# Reading a nanobody interface, mutation by mutation

The starting design is a nanobody that sits against N(G),N(G)-dimethylarginine dimethylaminohydrolase mainly through CDR3, its third binding loop. The structures and binding effects described here are plausible, but all are computed rather than measured.

Target sequence: MTGHLLVRRPSPALAAGELTHIERVPADPALALQQWQGYVDAFASRGWTVHEIDPADEHPDGVFVEDTVVMFDDLAVITSPGTASRRGETATTEQALGALPAELGIQVSRILEPGHLDGGDVLKIGRTAYVGATTRTDAAGIAQLAGLLEPRGWQVVAVPVTKVLHLKSGVTALPDGTVIGYPPLIDDTTIFPEFLPAPEEHGTAVVDLGDGAIVMSSDAPRSAELYAARGLDVVTVPITEFEKLEGCVTCLSVRIRRS

Starting nanobody: QVQLVETGGGLVQPGGSLKLSCAASGSILSMKEVGWYRQAPGKQRELVATMESDGTTDSEDSVKGRFTISRDNAKNTVYLQMNSLKPEDTAVYYCNAIVRRRFSRQYWGQGTQVTVSS

Structure prediction before any mutation:
Amino acid sequence: MTGHLLVRRPSPALAAGELTHIERVPADPALALQQWQGYVDAFASRGWTVHEIDPADEHPDGVFVEDTVVMFDDLAVITSPGTASRRGETATTEQALGALPAELGIQVSRILEPGHLDGGDVLKIGRTAYVGATTRTDAAGIAQLAGLLEPRGWQVVAVPVTKVLHLKSGVTALPDGTVIGYPPLIDDTTIFPEFLPAPEEHGTAVVDLGDGAIVMSSDAPRSAELYAARGLDVVTVPITEFEKLEGCVTCLSVRIRRS
Amino acid sequence: QVQLVETGGGLVQPGGSLKLSCAASGSILSMKEVGWYRQAPGKQRELVATMESDGTTDSEDSVKGRFTISRDNAKNTVYLQMNSLKPEDTAVYYCNAIVRRRFSRQYWGQGTQVTVSS
């Protein structure tokens, strides 16, 4: 498996994003850049090829590239963000996909208005796409995605999500397909074939690095222990400055895996 | 916990108007987003209109020009003014609030029925 990582460095304006509460400590842009580099290095040290998207200083959330595109083998599906403030972010992601090496064979399709879909609502397990039915991802967006994926042998399953904004705010999956998540954030855990409760909220997100390794937040040490006990090589990275903005290890990149 | 209570639903003739109210138990200025969603029988809940903390609004294309979201911060109340109502606007209307914590949490009211029928 050959891994390609699509990323965008945090902008100097990161601290301006989502500052709606006095009690919140603003993100520190210099620390965020350091943490972002550590995240990228965790992939690079495992043989992933890193592709950095041009900076988007006018978009404080530009570092959270996962919401703008979702990968299904060689198919890149450009999303249709459910939030008006984010609808401008897809253009530079689309440009970056066009700049990838041609041998990757990436085909580009799009979710179109009036349908909306955020990438954080899509959880892939085998050839099943669990898609959060959320305030950001609607029935029209899900239907468009199903139309693109079902001819390619994927199953698309809509999942009600009413407690959090995105499906992947509450769940992700281990490399073996076991769904992990923090139960208070999840409407119904029984819709997943195998479910393992995470002891910490920040333990809900992991990314498969390949070869039995995962990367996750260093803020979930009990979760890291749990996953290591299942035989995984657990790499932890500090991402505190992104966690202040509801970011997680899945949000910071788009993973392109070739077999 | 945030509690949301909707009022103002009812039966109205096509072309008529209604104003829905949503009283929140907490400060709506501190919320990331407030909004209105609706669900017709047999359909999924769908967006009607939202307002972000900075006052930026958005609405579904089918209601643009007819429905207006607004708020009264002193009363912690969100409104939906619905004009030129059509039979296809018949649904249960839900108030939604999004509150940032570690992960943004959503809170929903119990809903108020709007029926547009002659």

Numbering runs sequentially along each chain, without an antibody numbering scheme.

In CDR3, Ile98 and Ser104 rest on target Leu165, while Phe103 and Arg105 meet target Leu185. Binder Arg102 lies against target Glu201, and binder Gln106 pairs its backbone with that of target Lys163. The binder's Arg100 and Lys32 form salt bridges with target Glu18 and Glu246. Two framework residues, Tyr37 and Trp108, lean on target Thr135.

## CDR3 around target Leu185 and Glu201

Problem 1: What happens when binder Ser53 changes to Asn in CDR2, and Arg105 to Glu in CDR3?

Solution: The variant is a poorer predicted binder. Ser53 only grazes target Thr20, whereas Arg105 rests on target Leu185. Reversing a charge near acidic target residues may be unfavorable, but the variant cannot be placed reliably, and neither mutation is tested alone.

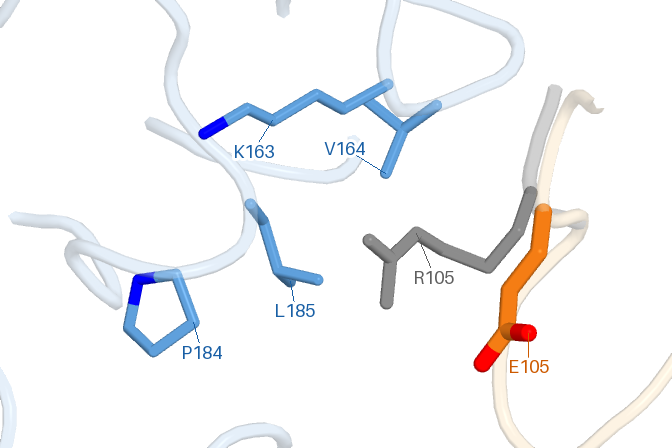
Binder Arg105 to Glu near target Lys163 and Leu185, with the old side chain gray, the new one orange and target residues blue. Dashes in these pictures mark polar contacts in a single prediction; the description keeps to bonds found in a majority of the models.

Problem 2: How does binder Arg105 to Ile fare on its own?

Solution: It is predicted to be tolerated, and the starting design remains the current lead. Ile105 only brushes target Lys163, Val164 and Leu185, and binder Arg102 loses contact with target Glu201. A positive charge at 105 therefore seems dispensable here.

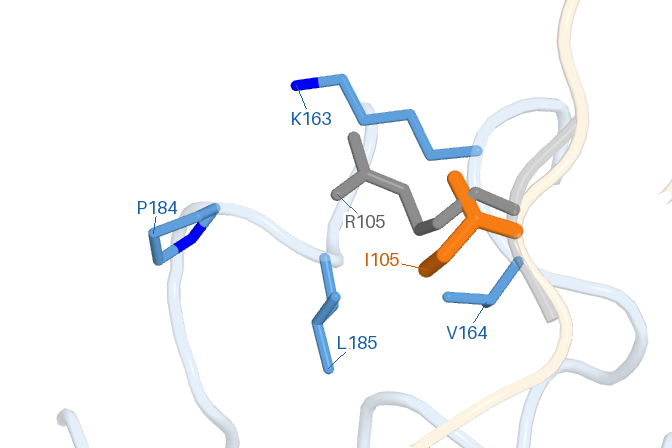
Binder Arg105 to Ile beside target Lys163, Val164 and Leu185.

Problem 3: What about binder Ile98 to Leu together with Phe103 to Gly?

Solution: Predicted binding is about unchanged, and neither mutation is kept. Leu98 still meets target Leu165, but glycine gives up the ring's packing against target Ser169, Leu185 and Glu201. The nanobody shifts, losing some other contacts while its Arg101 gains a salt bridge to target Asp61 and its Arg102 reaches target Phe64. These gains may offset the losses.

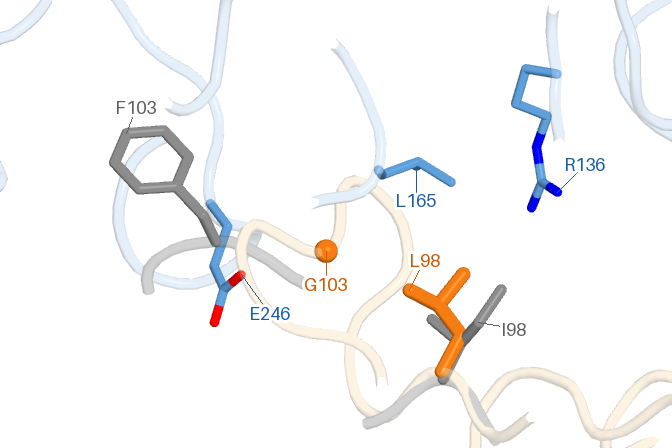
Binder Ile98 to Leu and Phe103 to Gly near target Arg136, Leu165 and Glu246, with the old binder overlaid on the new pose.

Problem 4: What follows from changing binder Phe103 to Asn and Ser104 to Tyr?

Solution: The pair is predicted to destabilize the complex. Little Ser104 sits on target Leu165 and hydrogen-bonds to target Glu246. Tyrosine may crowd that spot, while asparagine offers less nonpolar surface than Phe103, though the new geometry is uncertain.

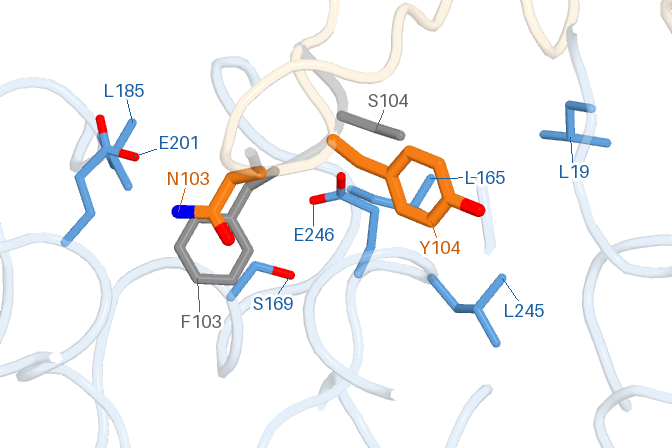
Binder Phe103 to Asn and Ser104 to Tyr among target Leu165, Leu185, Glu201 and Glu246.

Problem 5: How does the design respond to binder Lys32 to Arg in CDR1, plus Arg102 to Pro?

Solution: These mutations are predicted to diminish binding. Arginine preserves the charge that Lys32 offers target Glu18 and Glu246, but changes its shape. Proline replaces the side chain lying on target Glu201 and restricts the backbone. With no dependable structure, either could be responsible.

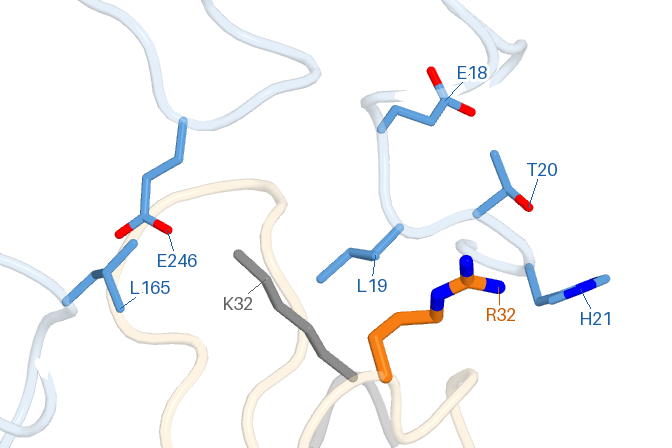
Binder Lys32 to Arg near target Glu18, Leu165 and Glu246.

Problem 6: What do binder Leu29 to Ser in CDR1 and Arg102 to Tyr do together?

Solution: They give a better predicted binder, which becomes the current lead. Where arginine packs only against target Glu201, Tyr102 also covers target His202, Glu243 and Glu246 and hydrogen-bonds to the backbone of target Gly247. Binder position 29 makes no lasting contact before or after, so the broad ring is a plausible explanation, although this trial does not isolate it.

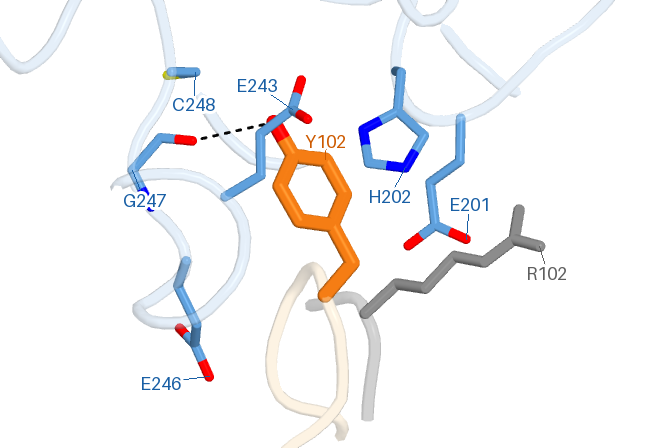
Binder Arg102 to Tyr beside target Glu201, His202, Glu243, Glu246 and Gly247.

Problem 7: With Tyr102 in place, what does binder Phe103 to Gly do alone?

Solution: It is predicted to be damaging. Packing against target Ser169, Leu185 and Glu201 disappears, and neighboring Tyr102 loses its hold on target Glu246 and Gly247. A new backbone hydrogen bond between binder Ser104 and target Leu165 apparently cannot compensate. Compared with trial 3, this suggests that the cost of losing the ring depends on the surrounding sequence and pose.

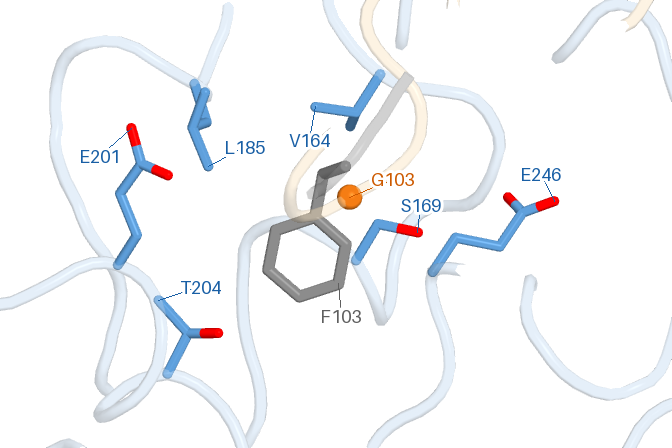
Binder Phe103 to Gly near target Ser169, Leu185 and Glu201.

## The surface around target Leu165 and Glu246

Problem 8: What is the effect of binder Ser104 to Gly?

Solution: The result is a far poorer predicted binder, with no trustworthy placement. Serine touches target Leu165 and hydrogen-bonds to target Glu246 through both backbone and side chain. Glycine removes the hydroxyl and adds flexibility, which probably loosens this anchor.

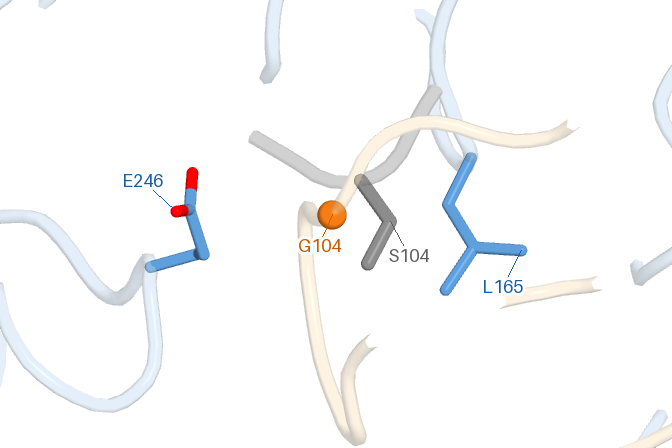
Binder Ser104 to Gly beside target Leu165 and Glu246.

Problem 9: What happens with binder Glu52 to Lys in CDR2 and Ile98 to Tyr?

Solution: The combination is predicted to destabilize the complex severely. Glu52 only skims target Thr83, Ala84 and Ser85, while Ile98 makes a nonpolar contact with target Leu165. Tyrosine may be too bulky there, but the variant's contacts are unresolved, and the charge reversal could also matter.

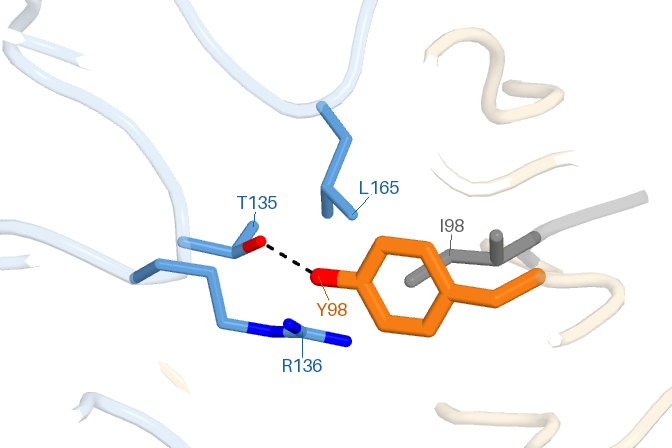
Binder Ile98 to Tyr near target Thr135, Arg136 and Leu165.

Problem 10: How do binder Arg105 to Asn and Gln106 to Glu fare?

Solution: They are predicted to diminish binding sharply. In the current lead, Arg105 touches target Leu185 and forms a salt bridge with target Glu201, while Gln106 hydrogen-bonds to the backbone of target Val164. Asparagine lacks the charge, and glutamate lacks the amide donor. Both losses could contribute, though no clear pose emerges.

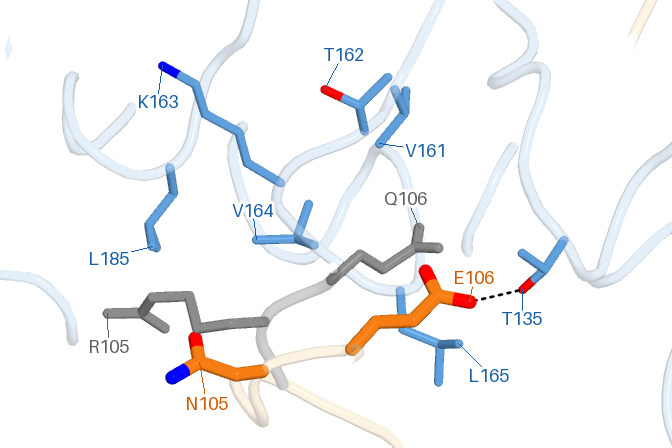
Binder Arg105 to Asn and Gln106 to Glu near target Lys163, Val164 and Leu185.

Problem 11: What comes of binder Ile98 to Asp with Arg100 to Gln?

Solution: This is predicted to be highly damaging, and the binding geometry becomes uncertain. Aspartate would put a charge against nonpolar target Leu165. Glutamine cannot reproduce the salt bridge to target Glu246 made by Arg100, which also leans on target Leu19. Either mismatch could explain the drop.

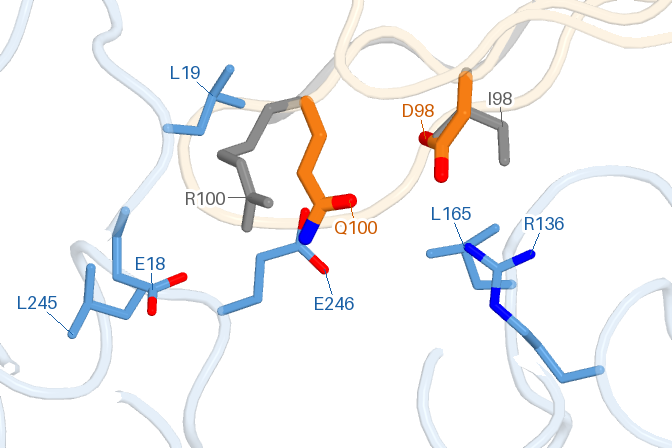
Binder Ile98 to Asp and Arg100 to Gln near target Leu19, Leu165 and Glu246, with the variant overlaid on the earlier pose.

## The target loops at Gly247 and Val164

Problem 12: What if binder Tyr102 changes to Pro and Gln106 to Met?

Solution: The variant is a poorer predicted binder. Pro102 retains only the contact with target Glu201. Met106 keeps the backbone pairing with target Lys163 and packs against target Thr135, Lys163, Val164 and Leu165, but loses the hydrogen bond to Val164. The missing ring is a likely cost, although methionine's own effect is unknown.

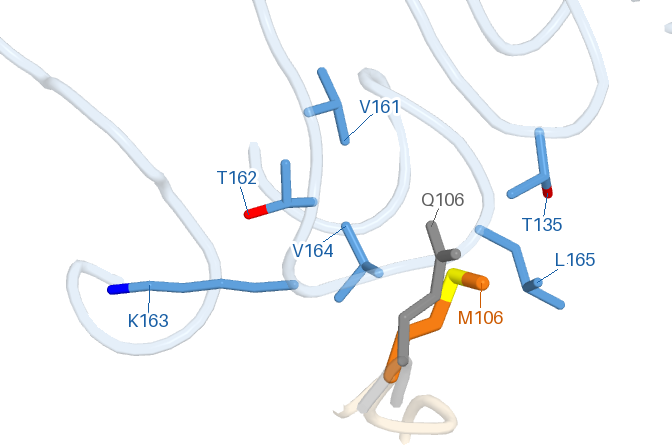
Binder Gln106 to Met beside target Thr135, Lys163, Val164 and Leu165.

Problem 13: How does the complex respond to binder Glu52 to Arg and Tyr102 to Phe?

Solution: The pair is predicted to be tolerated, without displacing the current lead. Phe102 still covers target Glu201, His202 and Glu243, but loses the contacts with target Glu246 and Gly247. Binder Arg52 gains a salt bridge to target Glu18, and binder Arg100 meets target Arg24. Either tyrosine's hydroxyl matters little or these gains mask its loss.

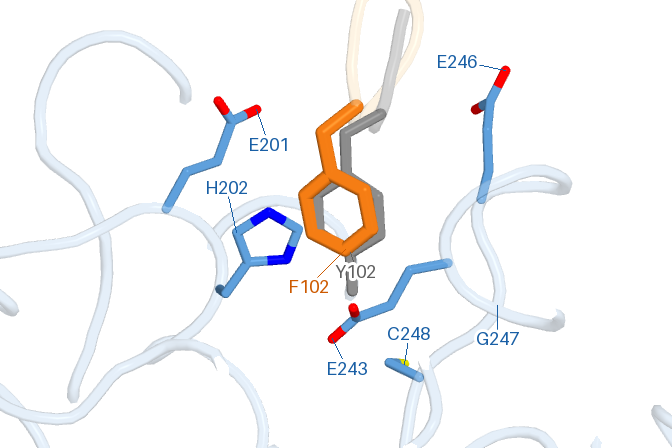
Binder Tyr102 to Phe near target Glu201, His202, Glu243 and Gly247.

Problem 14: What does binder Gln106 to Asn do?

Solution: It is predicted to destabilize the complex greatly. Asparagine keeps the amide but is one carbon shorter. It may fail to reach the backbone of target Val164 while leaving a polar group beside target Leu165, though there is no reliable structure to confirm this.

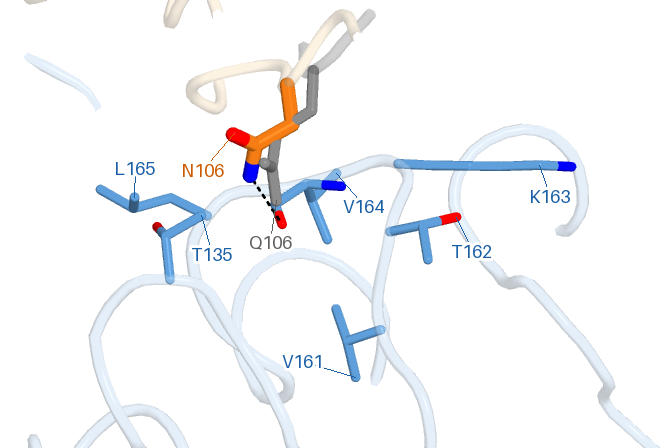
Binder Gln106 to Asn beside target Lys163, Val164 and Leu165.

Problem 15: What does binder Gln106 to Leu do?

Solution: Leucine is predicted to boost binding and joins the current lead. It forfeits the side-chain hydrogen bond, but keeps the backbone pairing and nestles against target Lys163, Val164 and Leu165. Nonpolar packing seems to repay the lost bond. Elsewhere, the backbone of binder Arg101 gains a hydrogen bond to target Arg24, while binder Ile98 slips off target Leu165.

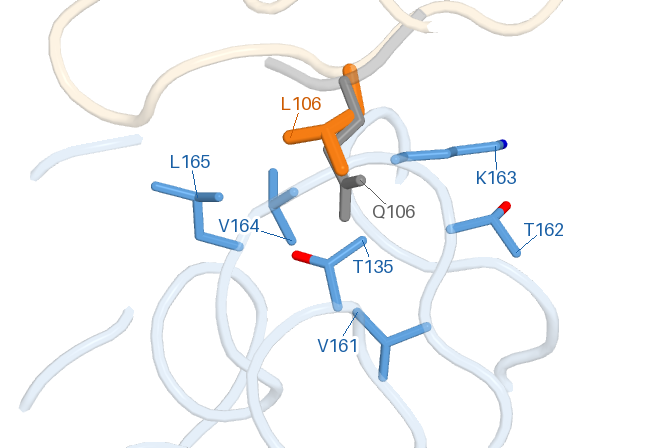
Binder Gln106 to Leu beside target Lys163, Val164 and Leu165.

Problem 16: What results from binder Arg101 to Ala with Leu106 to Ile?

Solution: The pair is predicted to be advantageous, and both are kept. Ile106 preserves leucine's contacts, while Ala101 loses the bond to target Arg24 and only grazes target His21 and Glu246. Contacts seen at the start return: binder Glu33 and Asp58 form salt bridges with target Arg136 and Arg87, respectively, and binder Ile98 rejoins target Leu165. The nanobody may seat better overall, but neither mutation can be credited alone.

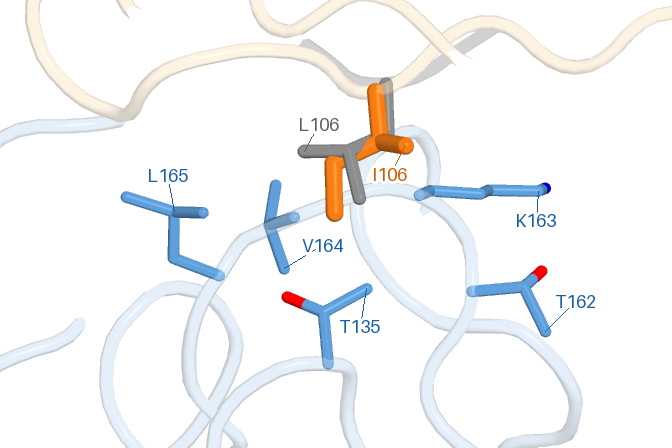
Binder Leu106 to Ile beside target Lys163, Val164 and Leu165.

## The whole interface

The best design overall carries Leu29 to Ser, Arg101 to Ala, Arg102 to Tyr and Gln106 to Ile. It is a far better predicted binder than the start, with a confidently modelled interface.

Final nanobody: QVQLVETGGGLVQPGGSLKLSCAASGSISSMKEVGWYRQAPGKQRELVATMESDGTTDSEDSVKGRFTISRDNAKNTVYLQMNSLKPEDTAVYYCNAIVRAYFSRIYWGQGTQVTVSS

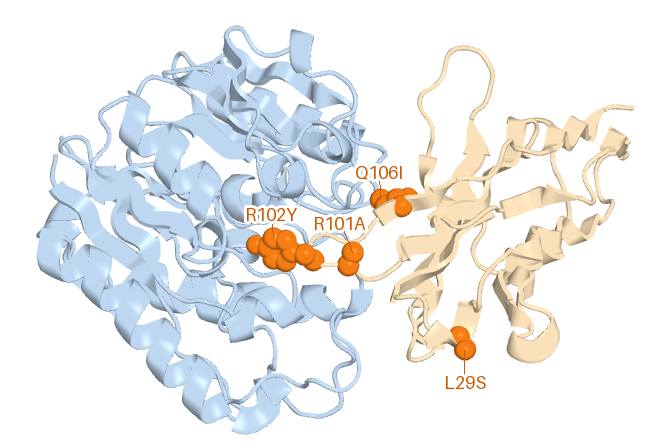
The final complex, with the target pale blue, the binder pale orange and side chains that differ from the start as orange spheres.

The predictions favor an interface carried by CDR3. They suggest an aromatic ring at binder position 102 against target Glu201, His202 and Glu243, phenylalanine at 103 against target Leu185, and serine at 104 to hydrogen-bond with target Glu246. At binder position 106, they favor a branched nonpolar side chain against target Val164 and Leu165, with its backbone paired to target Lys163.

In support, the favored designs keep an aliphatic residue at binder position 98 and positive charges at 32 and 100, while 105 tolerates isoleucine in the starting design. The clearest things to avoid in the binder are glycine at 104, asparagine at 106, and glycine at 103 beside Tyr102. Proline at 102, tyrosine at 98 or 104, and acidic residues at 98, 105 or 106 also look unfavorable, although those predictions come only from paired mutations.